# A nanobody against arsenate reductase

The target was arsenate reductase from Bacteroidota.

Target sequence: MIFANTDKEITLIYNSDDHIGQQIMAYAQTENIPIHDIDLKHRTLTPTQWAELASRIQVHVRELVNTESPNFSHKFGQVDQFSDEDWLKLLAHNPNILKAPIVMKGDKVSMMSNPQEMLYFVK

Starting nanobody: QLQLVESGGGLVQPGGSLRLSCEASGSIFSLYDMAWYRQAPGKQRELVAWIFTSGAKLYADSVKGRFTISRDNAKNTVYLQMNSLRPEDTAIYYCAAEKSTDDYIHTHWGKGTPVTVSS

Structure prediction before any mutation:
Amino acid sequence: MIFANTDKEITLIYNSDDHIGQQIMAYAQTENIPIHDIDLKHRTLTPTQWAELASRIQVHVRELVNTESPNFSHKFGQVDQFSDEDWLKLLAHNPNILKAPIVMKGDKVSMMSNPQEMLYFVK
Amino acid sequence: QLQLVESGGGLVQPGGSLRLSCEASGSIFSLYDMAWYRQAPGKQRELVAWIFTSGAKLYADSVKGRFTISRDNAKNTVYLQMNSLRPEDTAIYYCAAEKSTDDYIHTHWGKGTPVTVSS
């Protein structure tokens, strides 16, 4: 297991200029929830670490990427044309294409597109 | 060790075209994904285009339909054809070669080639 599995704190994997992740941080501070943040602007995750995250979320690795965002182009390709390895390499080198922040607590892991989901995630 | 040398940058008027080239040496070029990044003054380096070893391609939304990435493994060269250039395309353009392992990420960077789009 590449990431620590602890119930004492939340691990947040996010891009710090992303508004959803900022709202999750603010919620944790307001509720006095211990949080360990991994800011992808300052930390590099390997393809193996991204594969572990996808596996724990129980999604295909391509689901970690926002293929509809302005930071990403689909003009010349279908999502199905890229191998899982291609997606992992792209994400590892370009983490700003991450679809949503990832939150982890103990065995629970979620790709959190809506920060209000924190109300239920921490329970 | 892989070495990357970009060329083809310069000054061009809006609506014009440039073709950037990046020649690789010192390793097996066909094993690397290749990419073009750019960095405008005061901004972070951003992905422009990516071409996998498979030949699959990706583009930033801002350049979609205007730029084309291609590679020629026989010449150890990756290209960026830039059409319909706009002032916001002004930047230093960097060639990058990407080979990832389970334990770390390593990007080989070129020195960059400046592109200026101005009247």
């Amino acid at each position: 297991m590449i990431f620590a599995n602890t119930d004492k704190e939340i691990t947040l994997i996010y891009n710090s200029d992303d508004h959803i992740g900022q709202q999750i941080m603010a919620y944790a501070q307001t509720e006095n929830i211990p949080i360990h943040d991994i800011d992808l602007k300052h930390r590099t995750l390997t393809p193996t670490q991204w594969a572990e995250l996808a596996s724990r979320i129980q999604v295909h690795v391509r689901e970690l990427v926002n293929t509809e965002s302005p930071n990403f182009s689909h003009k010349f390709g279908q999502v199905d044309q890229f191998s899982d390895e291609d997606w992992l390499k792209l994400l590892a080198h370009n983490p700003n294409i991450l679809k949503a922040p990832i939150v982890m607590k103990g065995d629970k892991v979620s790709m959190m597109s809506n920060p209000q989901e924190m109300l239920y995630f921490v329970k | 060790q892989l070495q990357l040398v970009e060329s083809g940058g310069g000054l061009v008027q809006p609506g014009g075209s440039l073709r950037l080239s990046c020649e690789a040496s010192g390793s097996i070029f066909s094993l690397y994904d290749m990419a073009w990044y750019r960095q405008a003054p005061g901004k972070q380096r951003e992905l422009v285009a990516w071409i996998f070893t498979s030949g699959a391609k990706l583009y930033a939304d801002s350049v979609k339909g205007r730029f084309t990435i291609s590679r020629d493994n026989a010449k150890n060269t990756v290209y960026l054809q830039m059409n319909s250039l706009r002032p916001e395309d002004t930047a230093i353009y960097y060639c990058a070669a990407e080979k990832s392992t389970d334990d770390y990420i390593h990007t080989h960077w070129g020195k960059g080639t400046p592109v200026t789009v101005s009247s």

Every structure and binding outcome here came from prediction, and none was measured.

## CDR3 and its CDR2 neighbour

The first candidate changed the binder's serine 100 to methionine, and my guess from the prediction was that binding stayed unchanged. In CDR3, serine had rested against the target's Pro47 and hydrogen-bonded to its His93. Methionine kept only the proline contact, and the binder's Asp102 let go of target Thr48. The starting design remained the reference, the best so far.

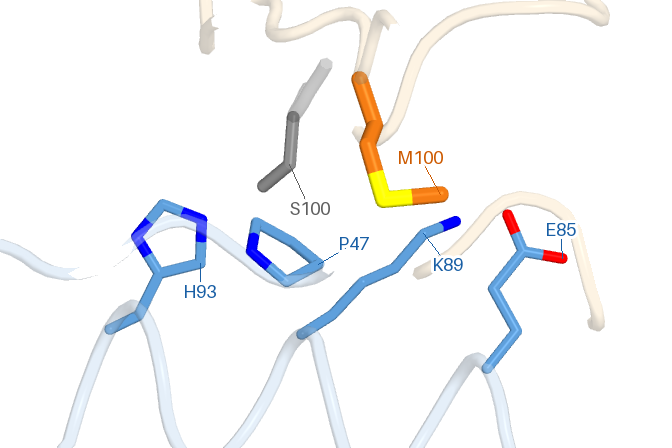
Serine 100 (gray) to methionine (orange), with the target's Pro47, Glu85, Lys89 and His93 in blue. These views use one predicted model apiece and draw its polar contacts as dashes; only those that persist from model to model count as bonds in the text.

Relative to the reference, serine 100 to histidine was predicted to bind better. Histidine also touched only the target's Pro47, so that contact alone did not explain the gain. The binder shifted, moving toward target His74 and Lys75 and losing contact with Phe82. This became the reference.

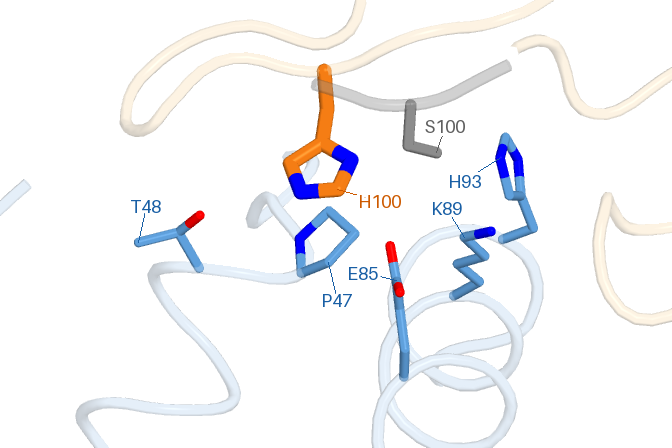
Serine 100 to histidine, with target Pro47, Thr48, Lys89 and His93.

Swapping phenylalanine 52 to tyrosine and aspartate 102 to glutamate left an about equally good binder in the model. In CDR2, the new ring lay against the target's Asp86 and Lys89, as the old one had. Glutamate still touched target Thr48 but lost the hydrogen bond to it. Neither substitution was kept.

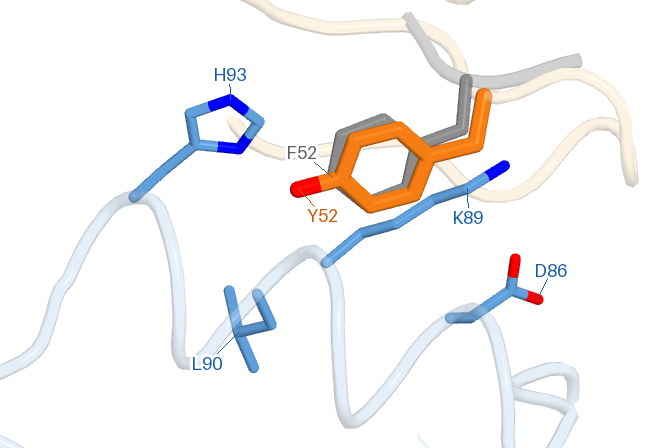
Phenylalanine 52 to tyrosine, with target Asp86, Lys89, Leu90 and His93.

My reading of the prediction for histidine 100 to alanine was that it weakened binding. The small methyl group met the target's Lys89 instead of Pro47, and the binder shifted again. Losing the proline contact may have contributed. Histidine stayed.

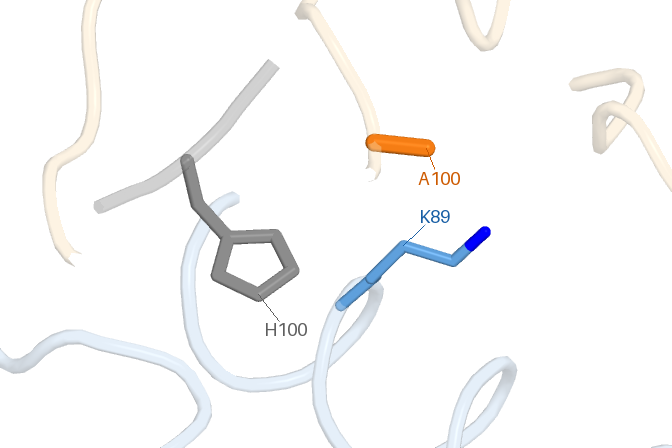
Histidine 100 to alanine beside target Lys89, with the old binder laid onto the new pose.

Against the reference, glutamate 98 to leucine together with histidine 100 to alanine probably bound better, as computed. Glutamate's hydrogen bond to the target's His93 gave way to leucine packing, and alanine now touched both Pro47 and His93. In the shifted pose, the binder's Trp50 regained target Leu90, and its Phe52 regained target Phe82.

Since alanine alone had done worse, the comparison credited leucine, at least alongside alanine. I inferred that a nonpolar neighbour suited the target's His93 better than a carboxylate, which is costly to shield from water. Both substitutions were carried forward.

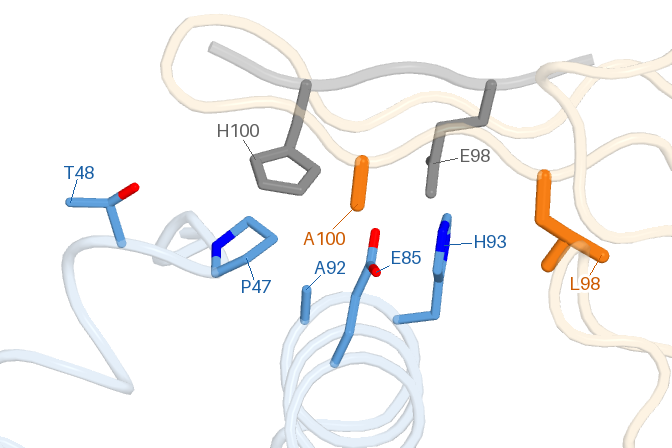
Glutamate 98 to leucine and histidine 100 to alanine, with target Pro47, Ala92 and His93.

## The margins of the interface

Changing tyrosine 104 to glutamate made the nanobody a stronger predicted binder. Neither side chain at this CDR3 position held a lasting contact with the target, so the contacts offered no explanation. Glu104 joined the reference.

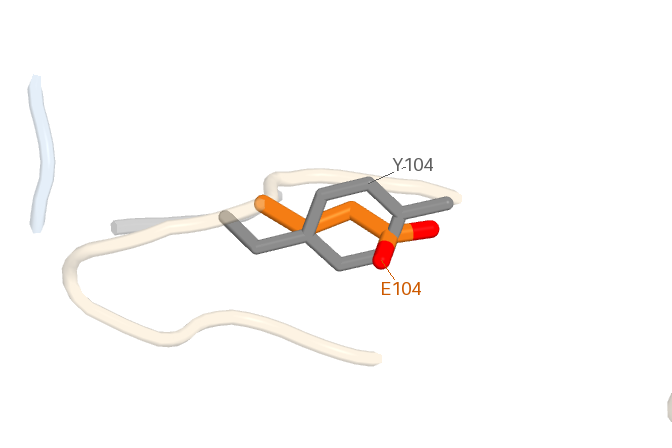
Tyrosine 104 to glutamate, with no target residue close enough to draw.

For lysine 57 to isoleucine, my guess from the model was unchanged binding. Charged or hydrophobic, this CDR2 residue only grazed the target's Phe82, which probably left its chemistry little influence. Lysine stayed.

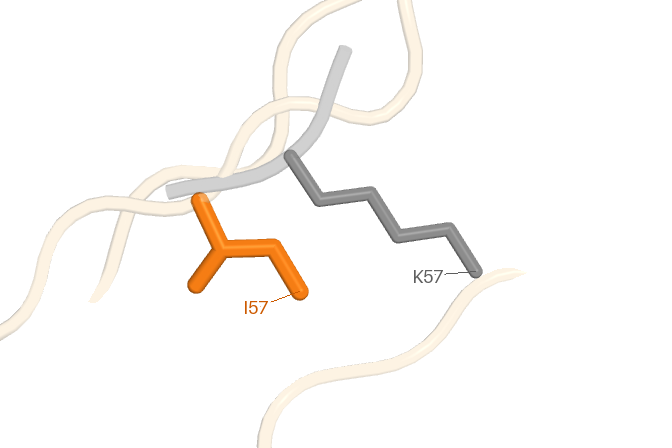
Lysine 57 to isoleucine, with no target residue near enough to show.

Compared with the reference, threonine 101 to serine was expected to bind about the same. Both residues merely brushed the target's Thr46 and Pro47, so the methyl group removed from CDR3 seemed to matter little. The substitution was dropped.

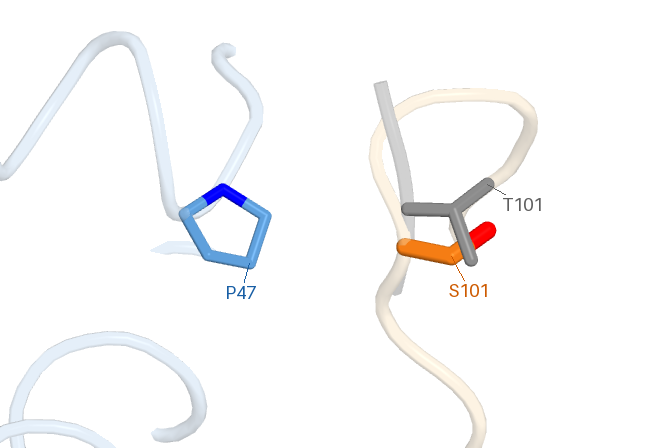
Threonine 101 to serine, beside target Pro47.

## The CDR2 face

Swapping phenylalanine 52 to threonine left a far weaker binder in the prediction. Threonine still reached the target's Phe82 and Asp86, but two neighbouring hydrogen bonds disappeared: binder Thr53 to target Lys89, and binder Ser54 to target Asp86. The binder's Asp33 also came close to that aspartate, bringing like charges together. The ring may have helped position this polar network, and it was retained.

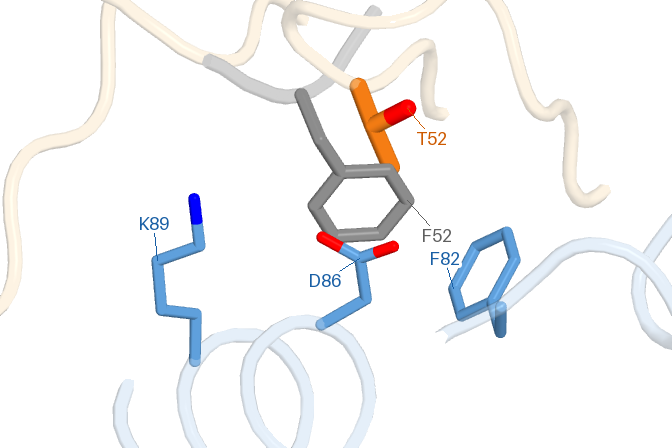
Phenylalanine 52 to threonine, with target Phe82, Asp86 and Lys89.

I took from the model that leucine 58 to phenylalanine greatly weakened binding. Leucine had nestled among the target's Phe76, Phe82 and Leu90. Phenylalanine missed Phe76, and the binder moved, gaining contacts with target Asn94 but losing the hydrogen bonds from its own Thr53 and Ser54. This hydrophobic patch apparently required the proper shape as well as a greasy surface. Leucine stayed.

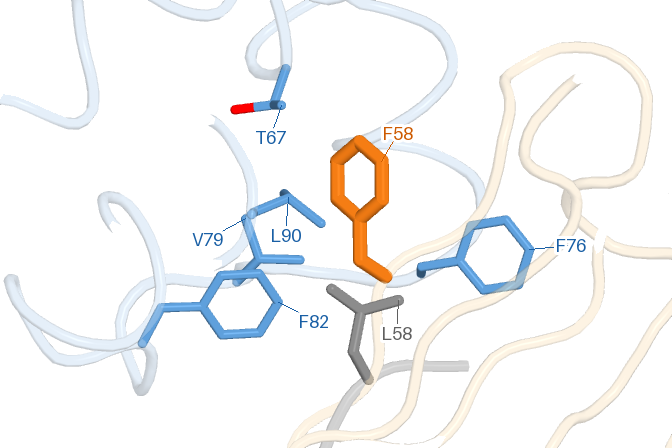
Leucine 58 to phenylalanine, with target Phe76, Val79, Phe82 and Leu90.

## The loops around the target's Lys89 and His93

Relative to the reference, serine 54 to leucine with alanine 100 to valine was predicted to bind far worse. Serine had hydrogen-bonded to the target's Asp86, while alanine had fitted against its Pro47 and His93. The model could not place this candidate reliably, so there were no new contacts to read. A lost hydroxyl or crowding by valine could have been responsible, and both substitutions were discarded.

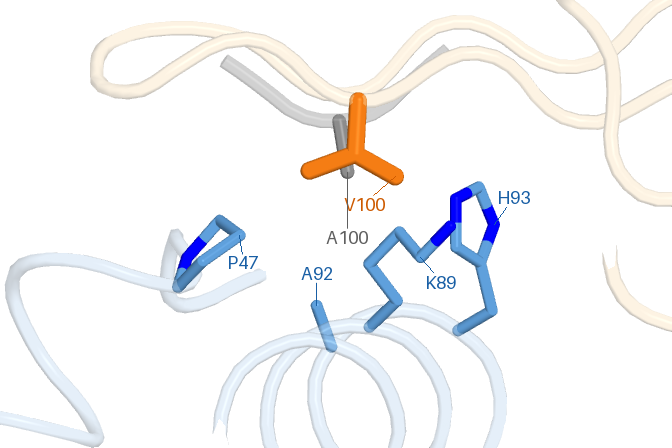
Alanine 100 to valine, with target Pro47, Lys89, Ala92 and His93.

Changing aspartate 33 to asparagine and leucine 98 to phenylalanine produced a much weaker computed binder, with no dependable placement on the target. Asparagine removed the charge behind CDR1's salt bridge to target Lys89, and phenylalanine added bulk where leucine had met target His93. I could not separate the two effects, and the reference stood.

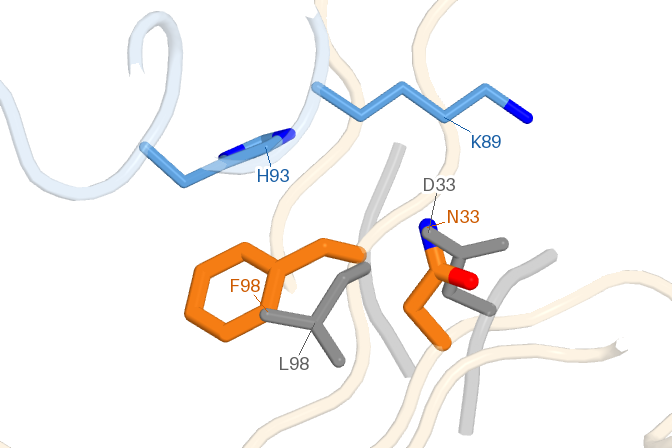
Aspartate 33 to asparagine and leucine 98 to phenylalanine, with target Lys89 and His93.

My guess for isoleucine 105 to leucine, going by the prediction, was weaker binding. Both isomers lay against the target's Thr44, Ala92 and His93, so the contacts did not account for the difference. Perhaps branching nearer the backbone fitted this part of CDR3 better. Isoleucine was kept.

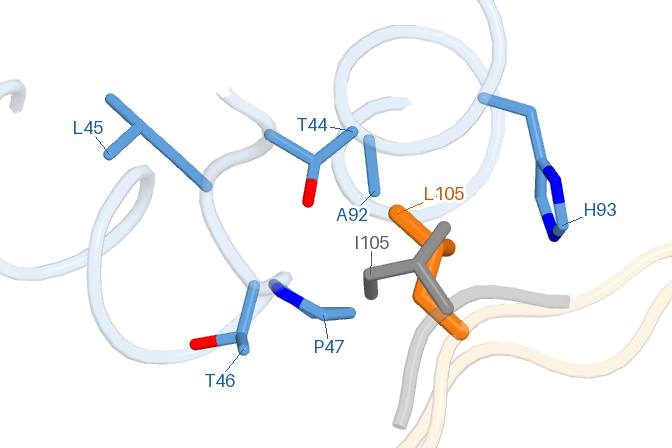
Isoleucine 105 to leucine, with target Thr44, Pro47, Ala92 and His93.

Set against the reference, phenylalanine 52 to proline was modelled as binding far worse. Proline kept the target's Asp86 but lost Phe82, while the binder's Trp50 left target His93 for Phe82 and Asp86. Proline has no aromatic face and constrains the backbone, either of which might have disturbed CDR2. It was not adopted.

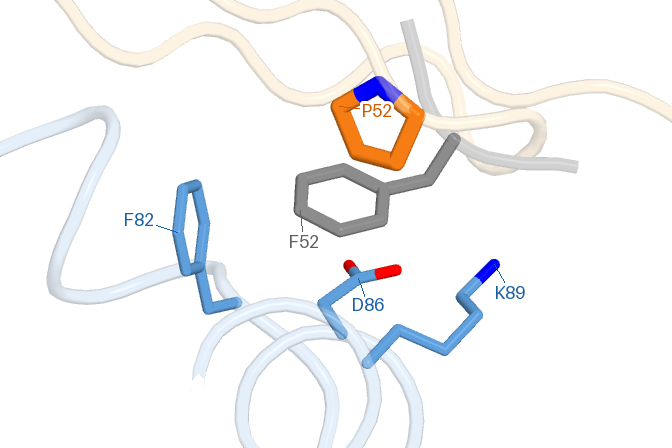
Phenylalanine 52 to proline, with target Phe82, Asp86 and Lys89.

Swapping lysine 99 to arginine left a binder of about equal predicted strength. Lysine had made a backbone hydrogen bond to the target's His93, whereas arginine only skimmed that residue, and the binder's Asp61 picked up target His74. These small differences may have balanced out. Lysine remained in CDR3.

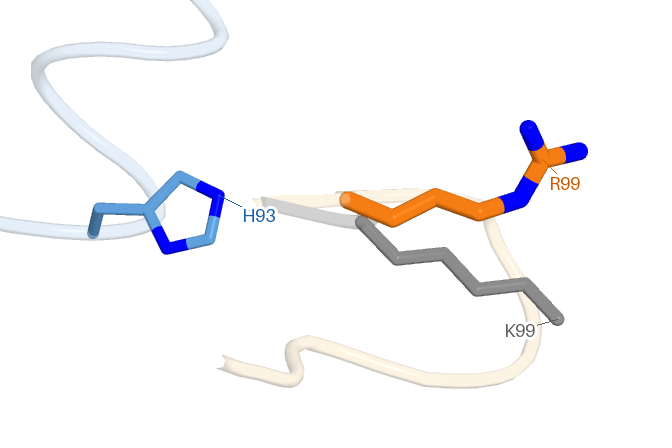
Lysine 99 to arginine, beside target His93.

As I read the prediction, aspartate 33 to glutamate with leucine 98 to methionine weakened binding. The salt bridge to the target's Lys89 and the packing against its His93 both survived, leaving the decline unexplained by contacts. Longer, more flexible side chains can cost more to hold still, though neither could be singled out. The pair was dropped.

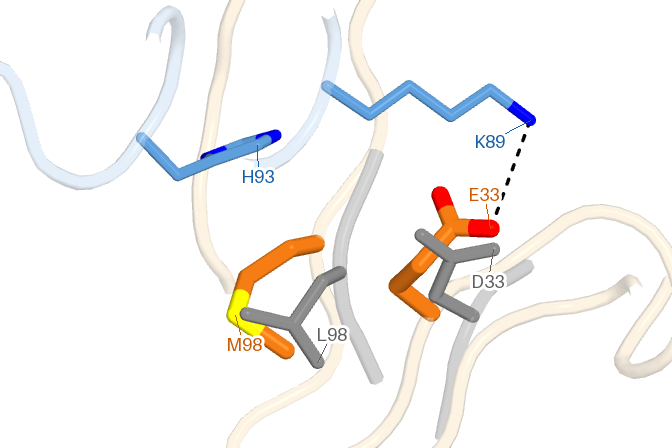
Aspartate 33 to glutamate and leucine 98 to methionine, with target Lys89 and His93.

Relative to the reference, threonine 101 to valine with isoleucine 105 to tyrosine was expected to bind much worse, and no trustworthy pose emerged. Threonine had hardly met the target, whereas isoleucine had sat against its Thr44, Ala92 and His93. I suspected the bulky tyrosine, but the pairing could not establish that. Neither was kept.

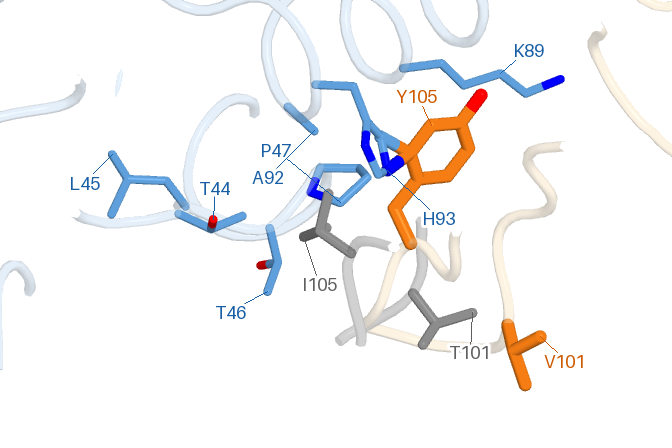
Threonine 101 to valine and isoleucine 105 to tyrosine, with target Thr44, Pro47, Ala92 and His93.

Changing tryptophan 50 to serine left a weaker binder in the model. The broad CDR2 ring had spanned the target's Leu90 and His93. Serine held neither, and the binder's Ala100 lost its contact with that histidine too. The missing packing was the likely cause, and tryptophan stayed.

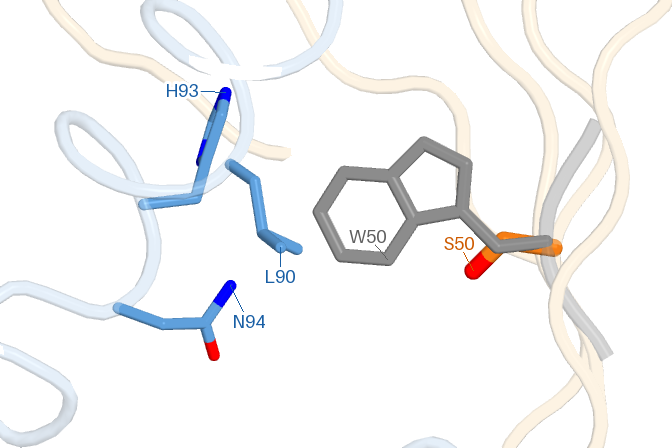
Tryptophan 50 to serine, with target Leu90, His93 and Asn94.

## The whole interface

The best design carried three substitutions from the start: glutamate 98 to leucine, serine 100 to alanine and tyrosine 104 to glutamate. It was predicted to bind far better than the starting nanobody, with moderate confidence in the modelled interface.

Final nanobody: QLQLVESGGGLVQPGGSLRLSCEASGSIFSLYDMAWYRQAPGKQRELVAWIFTSGAKLYADSVKGRFTISRDNAKNTVYLQMNSLRPEDTAIYYCAALKATDDEIHTHWGKGTPVTVSS

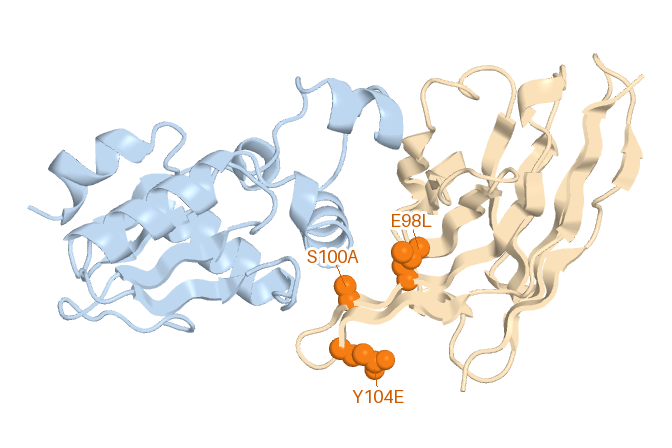
The final complex, with the target pale blue, the binder pale orange and the side chains that differ from the start as orange spheres.

So what did this target want? The predictions favored closely fitted hydrophobic packing. In the binder's CDR2, that meant a large aromatic at 50 against target Leu90 and His93, an aromatic at 52 beside target Phe82 and Asp86, and leucine at 58 among target Phe76, Phe82 and Leu90. In CDR3, it meant Leu98, a small Ala100 alongside it, and Ile105, all gathered around the target's His93.

The favored polar contacts ran from binder Asp33 and Thr53 to target Lys89, from binder Ser54 to target Asp86, and from binder Asp102 to target Thr48. Glutamate at binder position 104 helped without any steady contact, while 57, 99 and 101 tolerated the single substitutions tried.

The predictions argued against removing the binder's rings at 50 or 52, enlarging 58 to phenylalanine, or changing the branching at 105. They also disfavored the paired substitutions at 33 and 98, at 54 and 100, and at 101 and 105. At the closely packed positions, the models favored a particular shape, and hydrophobicity alone was not enough.